Editing a minibinder against a ProQ/FINO family protein

The target is a ProQ/FINO family protein from Morganellaceae.

Target sequence: MRQSEKHKVIKALSDKYPNAISIEPHEIKPLTDKFEGELFFELGKVPKEFKHAIIISIKWYKTWPDYLRAVAFGEYKVNVHGHKITLPTIKEREDARSKLKELNAWSKRCETLFKVNMGRKDAANR

Starting binder: MSPGRAELYAILFGFFPEEGRRFLAAMSPEQRRALAEEARERLEVDPSASEYVQDMLEELERLQEQ

Here is the predicted structure of the unmutated complex.
């Protein structure tokens, strides 16, 4: 699929699930590990090609710098209804930081905030 | 009960028209009527809705006439 086609799918998903998927940078949240499963359960039976296109588009969404920042800073993963379910793991947060560094999208300010946020999330997980 | 389903399906129908036609044909008449109502509502709320919504609605109406 072309990037423009994936964007159309993400935009349509953001209209249908506005509390979970967003094209607005400050509203982008991590998605639960079960998000696609819940999505397909609500959609019911659809062609495999439809499912594949949605999966590819959500995979691409998860590579967006704003999505990676939400993961790295430990924002709650949300379900299809936008309910906060679980935190990204420490490994997921570190992997997101590494991907942002590869993209030249990780500043010194990001690193400072990451260290403060990592300490806060450790305290919250007790 | 899910608003916005029509636009999602319409975009995907535009990408996979053969599979989309079979999918629509496999739906029950009640399911097709519900989807057609959602498509009409989408076009009323947003007349700039993609040509995909209009194309899917035309197929749904064709199937209802069988």
């Amino acid at each position: 699929m072309r990037q423009s086609e994936k964007h159309k799918v993400i935009k349509a998903l953001s209209d249908k699930y506005p509390n979970a998927i967003s094209i607005e940078p400050h509203e982008i949240k991590p998605l639960t590990d079960k998000f696609e499963g819940e999505l397909f359960f609500e959609l019911g039976k659809v062609p495999k090609e439809f499912k594949h296109a949605i999966i590819i588009s959500i995979k691409w969404y998860k590579t967006w710098p704003d999505y990676l920042r939400a993961v790295a800073f430990g924002e709650y993963k949300v379900n299809v209804h936008g309910h906060k379910i679980t935190l990204p793991t420490i490994k997921e947060r570190e992997d997101a930081r590494s991907k942002l560094k590869e993209l030249n999208a990780w500043s010194k300010r990001c690193e400072t905030l990451f260290k403060v946020n990592m300490g806060r999330k450790d305290a919250a997980n007790r | 009960m899910s608003p916005g389903r029509a636009e999602l399906y319409a975009i995907l129908f535009g990408f996979f028209p053969e599979e989309g036609r079979r999918f629509l044909a496999a739906m029950s008449p009640e399911q097709r009527r519900a989807l057609a109502e959602e498509a009409r509502e989408r076009l009323e709320v947003d007349p700039s809705a993609s040509e995909y919504v209009q194309d899917m609605l035309e197929e749904l109406e064709r199937l209802q006439e069988q």

The structures are models, and every effect on binding is a computed prediction, not a measurement.

The first mutant of the binder, E7S+F15K+G20M, ranks far lower than the starting design. The model cannot place it reliably on the target. In the starting design, F15 on helix 1 rests against target M1 and E5, E7 sits near the like-charged target D15, and G20 on helix 2 only grazes target F50. Lysine puts a charge in place of a greasy ring, and methionine adds bulk where there was no side chain. Either could outweigh relief of the acid pair. The starting design remains the current lead.

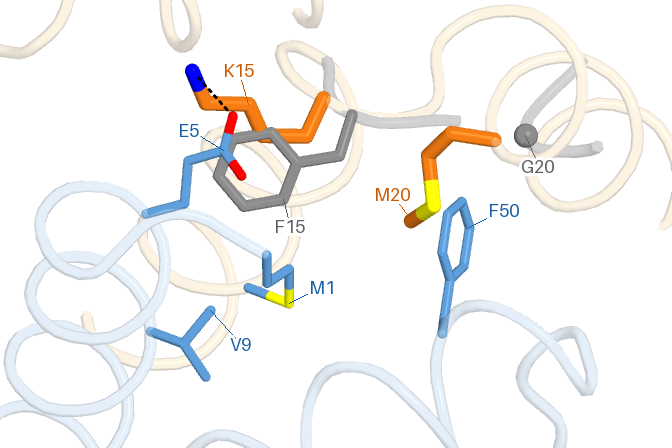
F15K and G20M near target M1, E5, V9 and F50, with old side chains in gray, new ones in orange and target residues in blue. The close-ups each come from a single predicted structure, whose polar contacts are dashed; a bond that most other predictions lack is treated as absent in the text.

Predicted binding is much weaker for Y9D+L12N+F13A, which has no dependable binding position. All three edits are on helix 1. Binder Y9 lies against target V46 and hydrogen-bonds to the backbone of target L43, while binder L12 meets target F50 and I54, and binder F13 brushes F50. Small or polar replacements probably leave this hydrophobic patch poorly covered.

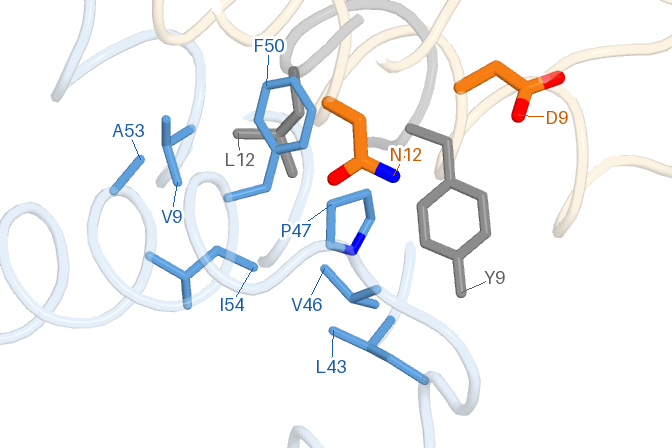
L12N and Y9D near target L43, V46, F50 and I54.

L8V+L12P+E19H also ranks far below the current lead, and its placement is uncertain. Binder L8 normally nestles among target A12, L13 and L43, and binder E19 lies beside target E49. Proline is the likeliest culprit, since it removes the leucine facing target F50 and I54 and also breaks a backbone hydrogen bond within helix 1. The edits are not tested apart, however.

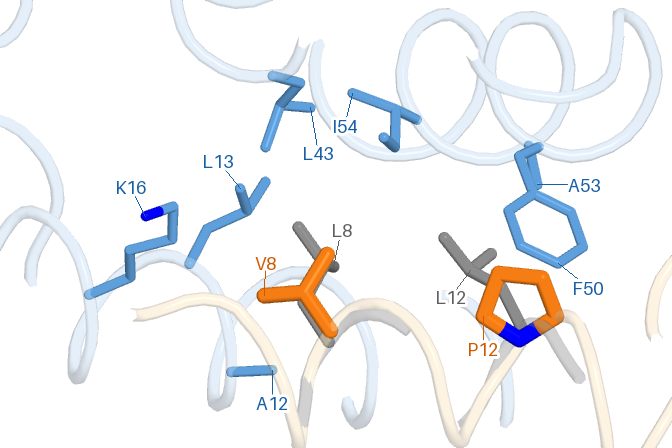
L8V and L12P laid onto the earlier design's pose, near target A12, L13, L43, F50 and I54.

E7K+F15R+Y52W is expected to hurt badly, and the model finds no convincing complex. Lysine at binder position 7 could in principle suit target D15. But tryptophan removes the hydroxyl through which Y52, on helix 4, can bond to target K8, and arginine again puts a positive charge at position 15. Two poor results with a charge there suggest that this site prefers a nonpolar side chain.

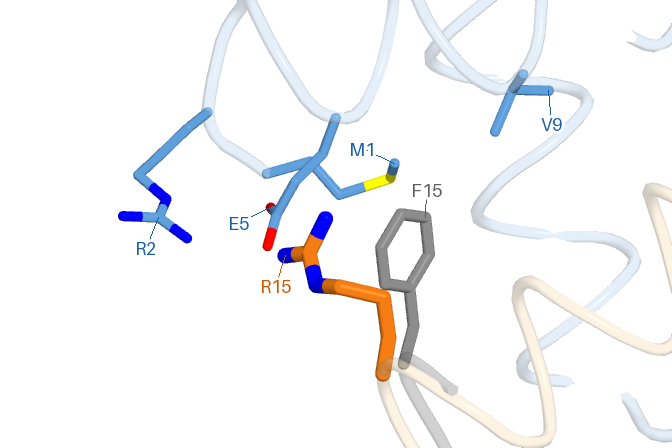
F15R laid onto the earlier design's pose, near target M1, R2, E5 and V9.

The single edit I11L ranks lower. On helix 1, binder I11 leans against target K8, and leucine keeps that contact while also reaching target V9. The contacts do not explain the loss. Leucine branches farther from the backbone than isoleucine, so shape may matter here.

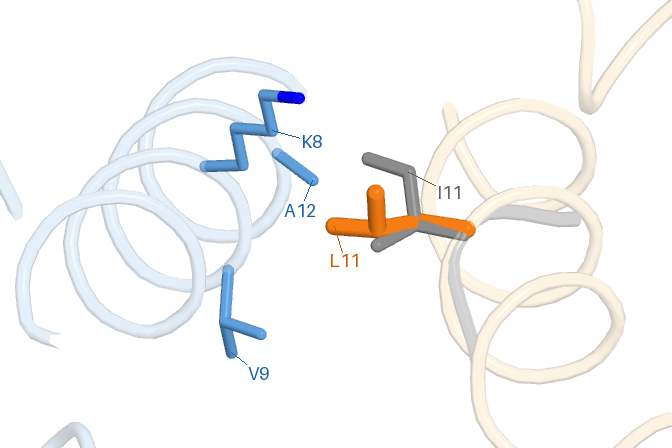
I11L near target K8, V9 and A12.

L8I+I11L+L12Q ranks far worse and has no settled position on the target. It repeats the unfavorable leucine at binder position 11, reshapes the side chain facing target A12, L13 and L43, and offers a polar amide to target F50 and I54. Glutamine is close to leucine in size, so poor chemistry at position 12 may account for part of the drop.

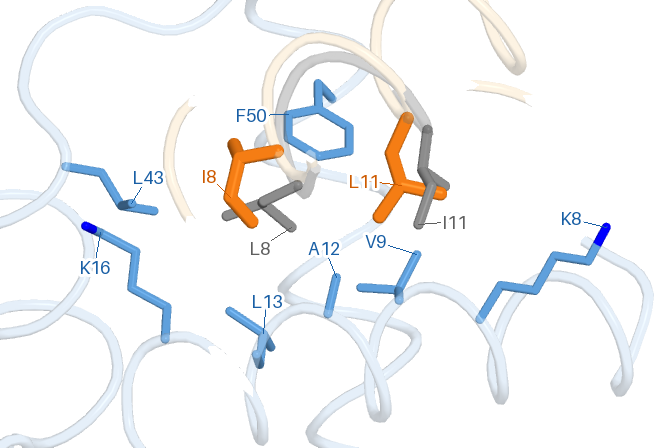
L8I and I11L near target K8, V9, A12, L13 and L43.

R5Y is expected to help. Near the start of helix 1, binder R5 lies along target K16, one basic residue against another. Tyrosine keeps that contact, reaches target L43 and hydrogen-bonds to target Y17. Elsewhere, binder L8 loses touch with target L43 and binder E19 gains target P47. The gain belongs to this one edit, and plausibly comes from replacing a positive charge with a neutral side chain that can hydrogen-bond. This mutant becomes the current lead.

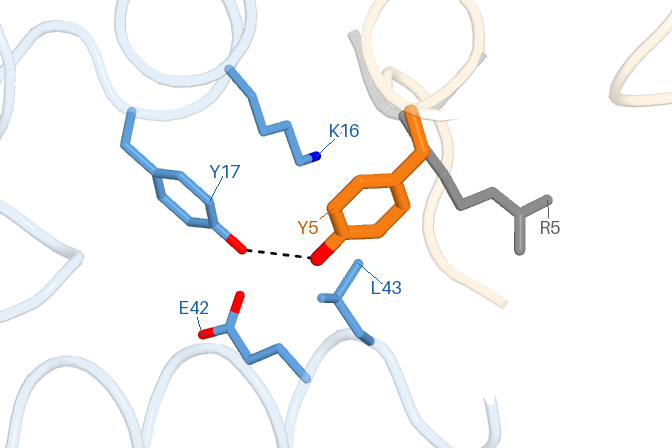
R5Y near target K16, Y17, E42 and L43.

Against that lead, predicted binding is far weaker for E19M+G20L+R42Y, which the model cannot dock with confidence. Methionine removes the like-charge pairing of binder E19 with target E49, but tyrosine gives up the salt bridge from R42, on helix 3, to target D15. Leucine also fills the space beside target F50 at binder position 20. As with methionine there earlier, crowding is a possible cause.

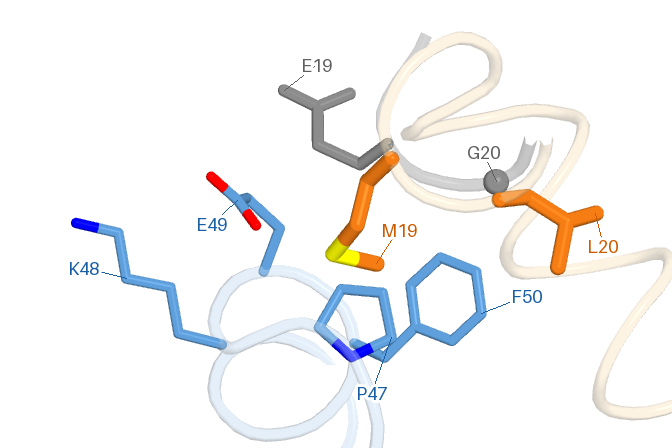
E19M and G20L laid onto the earlier design's pose, near target P47, K48, E49 and F50.

I11V+F16E+Y52D ranks much lower. Binder V11 touches target K8 and V9, and D52 forms a salt bridge with target K8, where Y52 has no stable contact in the current lead. The apparent damage is in the loop after helix 1. Binder F16 covers target E49, F50 and A53, whereas glutamate keeps only E49, another acid. That lost hydrophobic cover probably outweighs the new salt bridge.

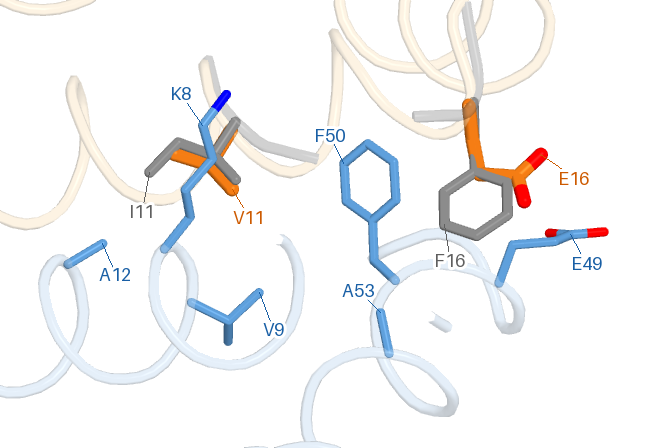
F16E and I11V near target K8, V9, E49, F50 and A53.

E7K+I11V+F15I ranks higher. Binder K7 lies against target A12 and D15, replacing the repulsion between two acids, though it is now near the like-charged target K11. Binder V11 touches target K8 and V9, while I15 stays nonpolar and keeps target E5 but not M1. Binder Y9 slips off target V46. The charge reversal is an appealing explanation, but no edit is isolated. E7K and I11V have both appeared in poor mutants, which shows how a losing combination can hide acceptable edits. All three carry forward, with Y5, in the current lead.

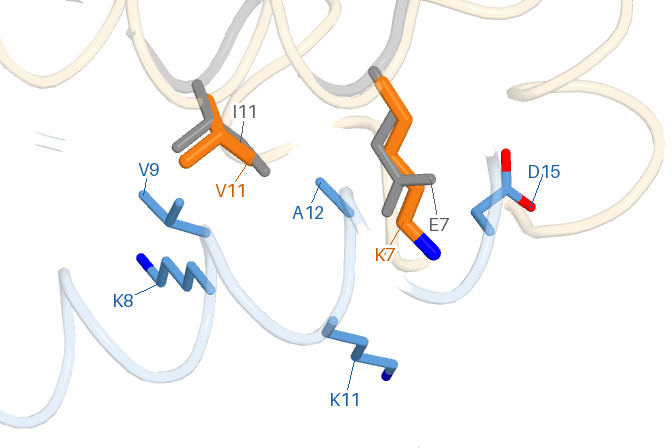
E7K and I11V near target K8, V9, K11, A12 and D15.

Y5F+L8V+F16H ranks about level with the current lead. Binder F5 loses target Y17, hydrogen bond included, but touches target K16, E42 and L43. Binder V8 retains only target A12, and H16 holds target E49 and F50 without A53. Perhaps in compensation, binder K7 forms a salt bridge with target D15, and binder Y9 bonds to the backbone of target L43. Valine at 8 and a smaller ring at 16 seem tolerable in this setting, but none of the edits is kept.

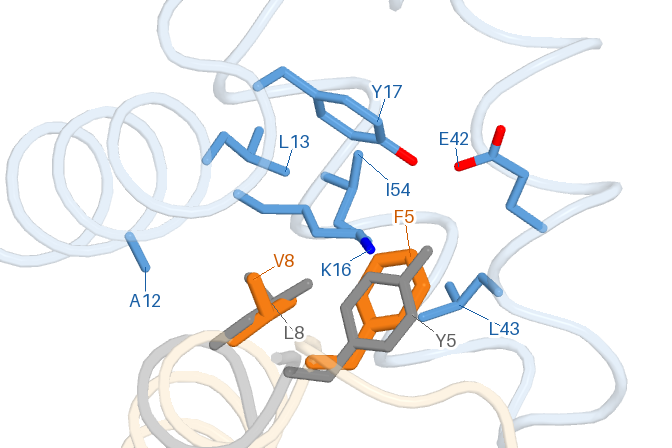
Y5F and L8V near target A12, L13, K16, Y17, E42 and L43.

V11W+I15L+R42N is expected to hurt. Binder W11 keeps target K8 and V9 and adds E5, including a hydrogen bond to its backbone, and binder L15 touches E5 just as isoleucine does. Binder N42 loses the arginine's salt bridge to target D15, although binder K7 picks one up. The contacts give no clear cause. As with I11L, reaching more of the target from position 11 does not come with a better ranking.

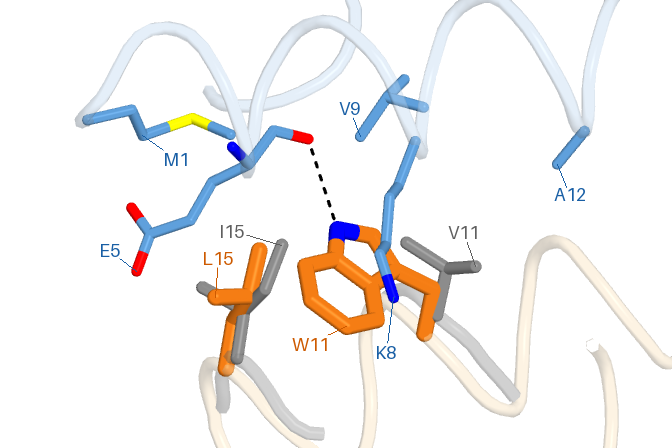
V11W and I15L near target M1, E5, K8, V9 and A12.

Predicted binding is far weaker with K7L+L8Y+E51D, and no reliable complex emerges. Leucine removes the binder's positive charge beside target D15, and tyrosine may be too large for the spot that binder L8 fills against target A12 and L13. Binder E51, on helix 4, only skims target K8, so shortening it seems a less likely cause.

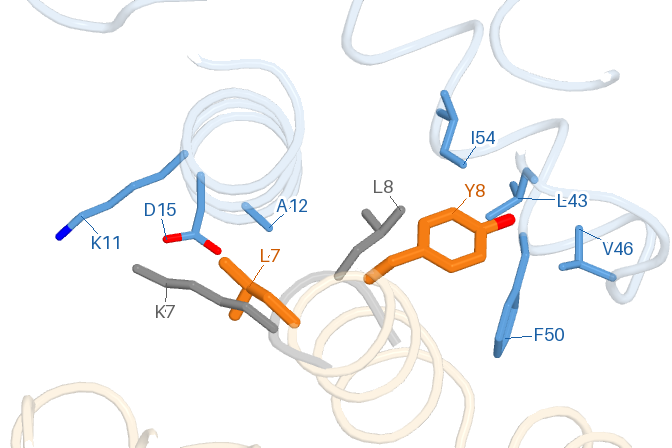
L8Y and K7L laid onto the earlier design's pose, near target K11, A12, D15, L43 and F50.

P3N+E19W+F23E ranks far lower, again with an uncertain placement. Binder P3 hydrogen-bonds through its backbone to target K16, which asparagine could in principle also do. On helix 2, tryptophan adds bulk beside target P47 and E49, and glutamate replaces the F23 ring that covers target V46, P47 and F50. A charge on that nonpolar surface is the most plausible problem.

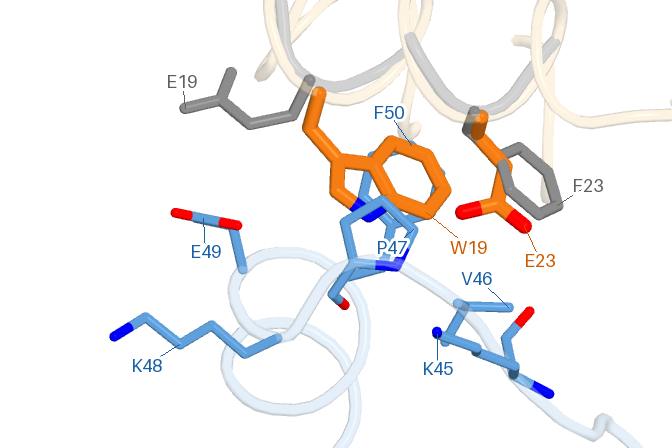
E19W and F23E laid onto the earlier design's pose, near target V46, P47, E49 and F50.

Y5T+A49F+Y52D ranks better. Binder T5 gives up the tyrosine's contacts for a hydrogen bond to target K16. In the loop before helix 4, binder A49 has no lasting contact, but F49 reaches target K8, K11 and A12, where a ring can lie along the lysines' carbon chains. Binder D52 again forms a salt bridge with target K8, this time with F16 intact. Binder L8 regains target L43, Y9 regains target V46, and K7 takes over from R42 in the salt bridge to target D15. The added hydrophobic contact and charge pairing probably both help, though the credit cannot be divided. This mutant becomes the current lead.

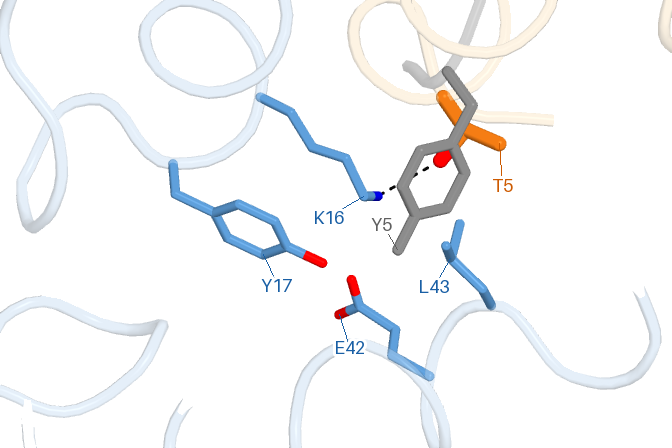
Y5T near target K16, Y17, E42 and L43.

G4T+F16D+E38H ranks worse. Binder T4 gains contact with target D15 and K16, and position 38, on helix 3, has no consistent target contact before or after. Binder D16 only just reaches target E49 and F50 and loses A53. This echoes F16E and suggests that an acid is a poor substitute for a ring here.

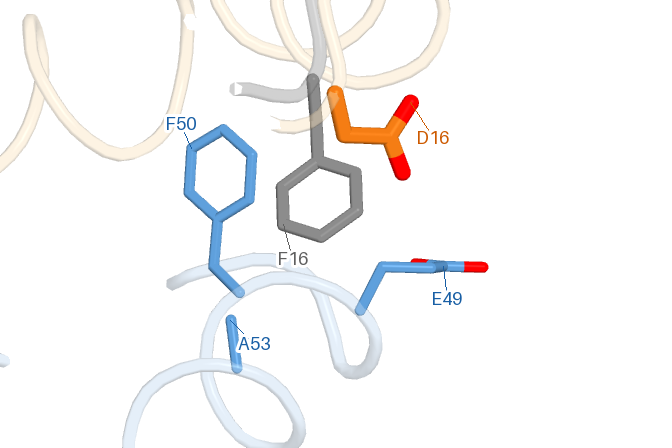
F16D near target E49, F50 and A53.

L8I+Y9R+L12K is expected to hurt severely, and the model cannot settle on a binding position. Besides reshaping binder position 8, it places positive charges where binder Y9 meets target V46 and binder L12 meets target F50 and I54. Every replacement of L12 accompanies a large drop, consistent with a need for hydrophobic bulk, although it is never changed alone.

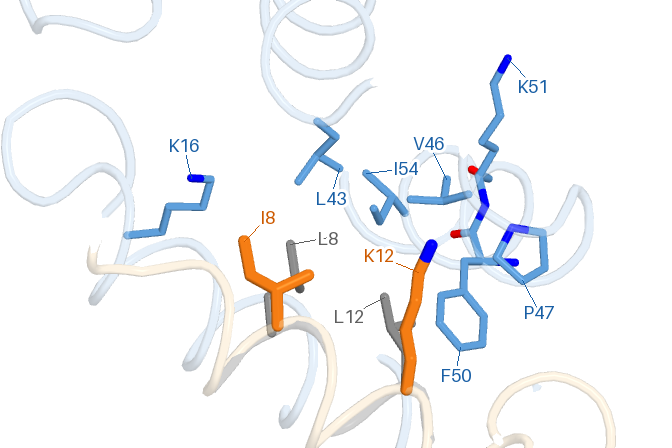
L8I and L12K laid onto the earlier design's pose, near target L43, V46, F50 and I54.

The best design overall is the lead produced by Y5T+A49F+Y52D. Relative to the start it carries R5T+E7K+I11V+F15I+A49F+Y52D, ranks far higher and has a confidently predicted interface.

Final binder: MSPGTAKLYAVLFGIFPEEGRRFLAAMSPEQRRALAEEARERLEVDPSFSEDVQDMLEELERLQEQ

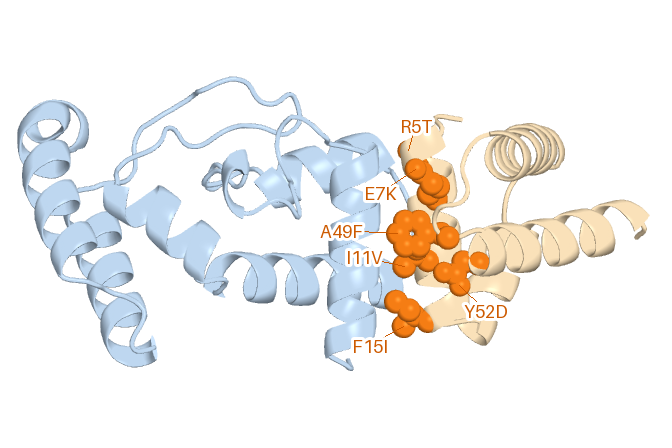
The final complex, with the target in pale blue, the binder in pale orange and side chains that differ from the start as orange spheres.

For this target, the predictions favor a hydrophobic center: binder L8 against target A12, L13 and L43, Y9 against target V46, and L12, F16 and F23 around target F50. They also favor a compact, beta-branched side chain at binder position 11 and a nonpolar one at 15. Around the edge, the best combination has a neutral hydrogen-bonding residue at 5 near target K16, lysine at 7 for target D15, an aromatic ring at 49 over target K8, K11 and A12, and aspartate at 52 for target K8.

The predictions disfavor polar residues or proline at binder position 12, charges at 9, 15 and 23, acids at 16, leucine or tryptophan at 11, and added bulk at 8 or 20. Only R5Y and I11L are tested singly, so the other preferences are inferred from edits made together.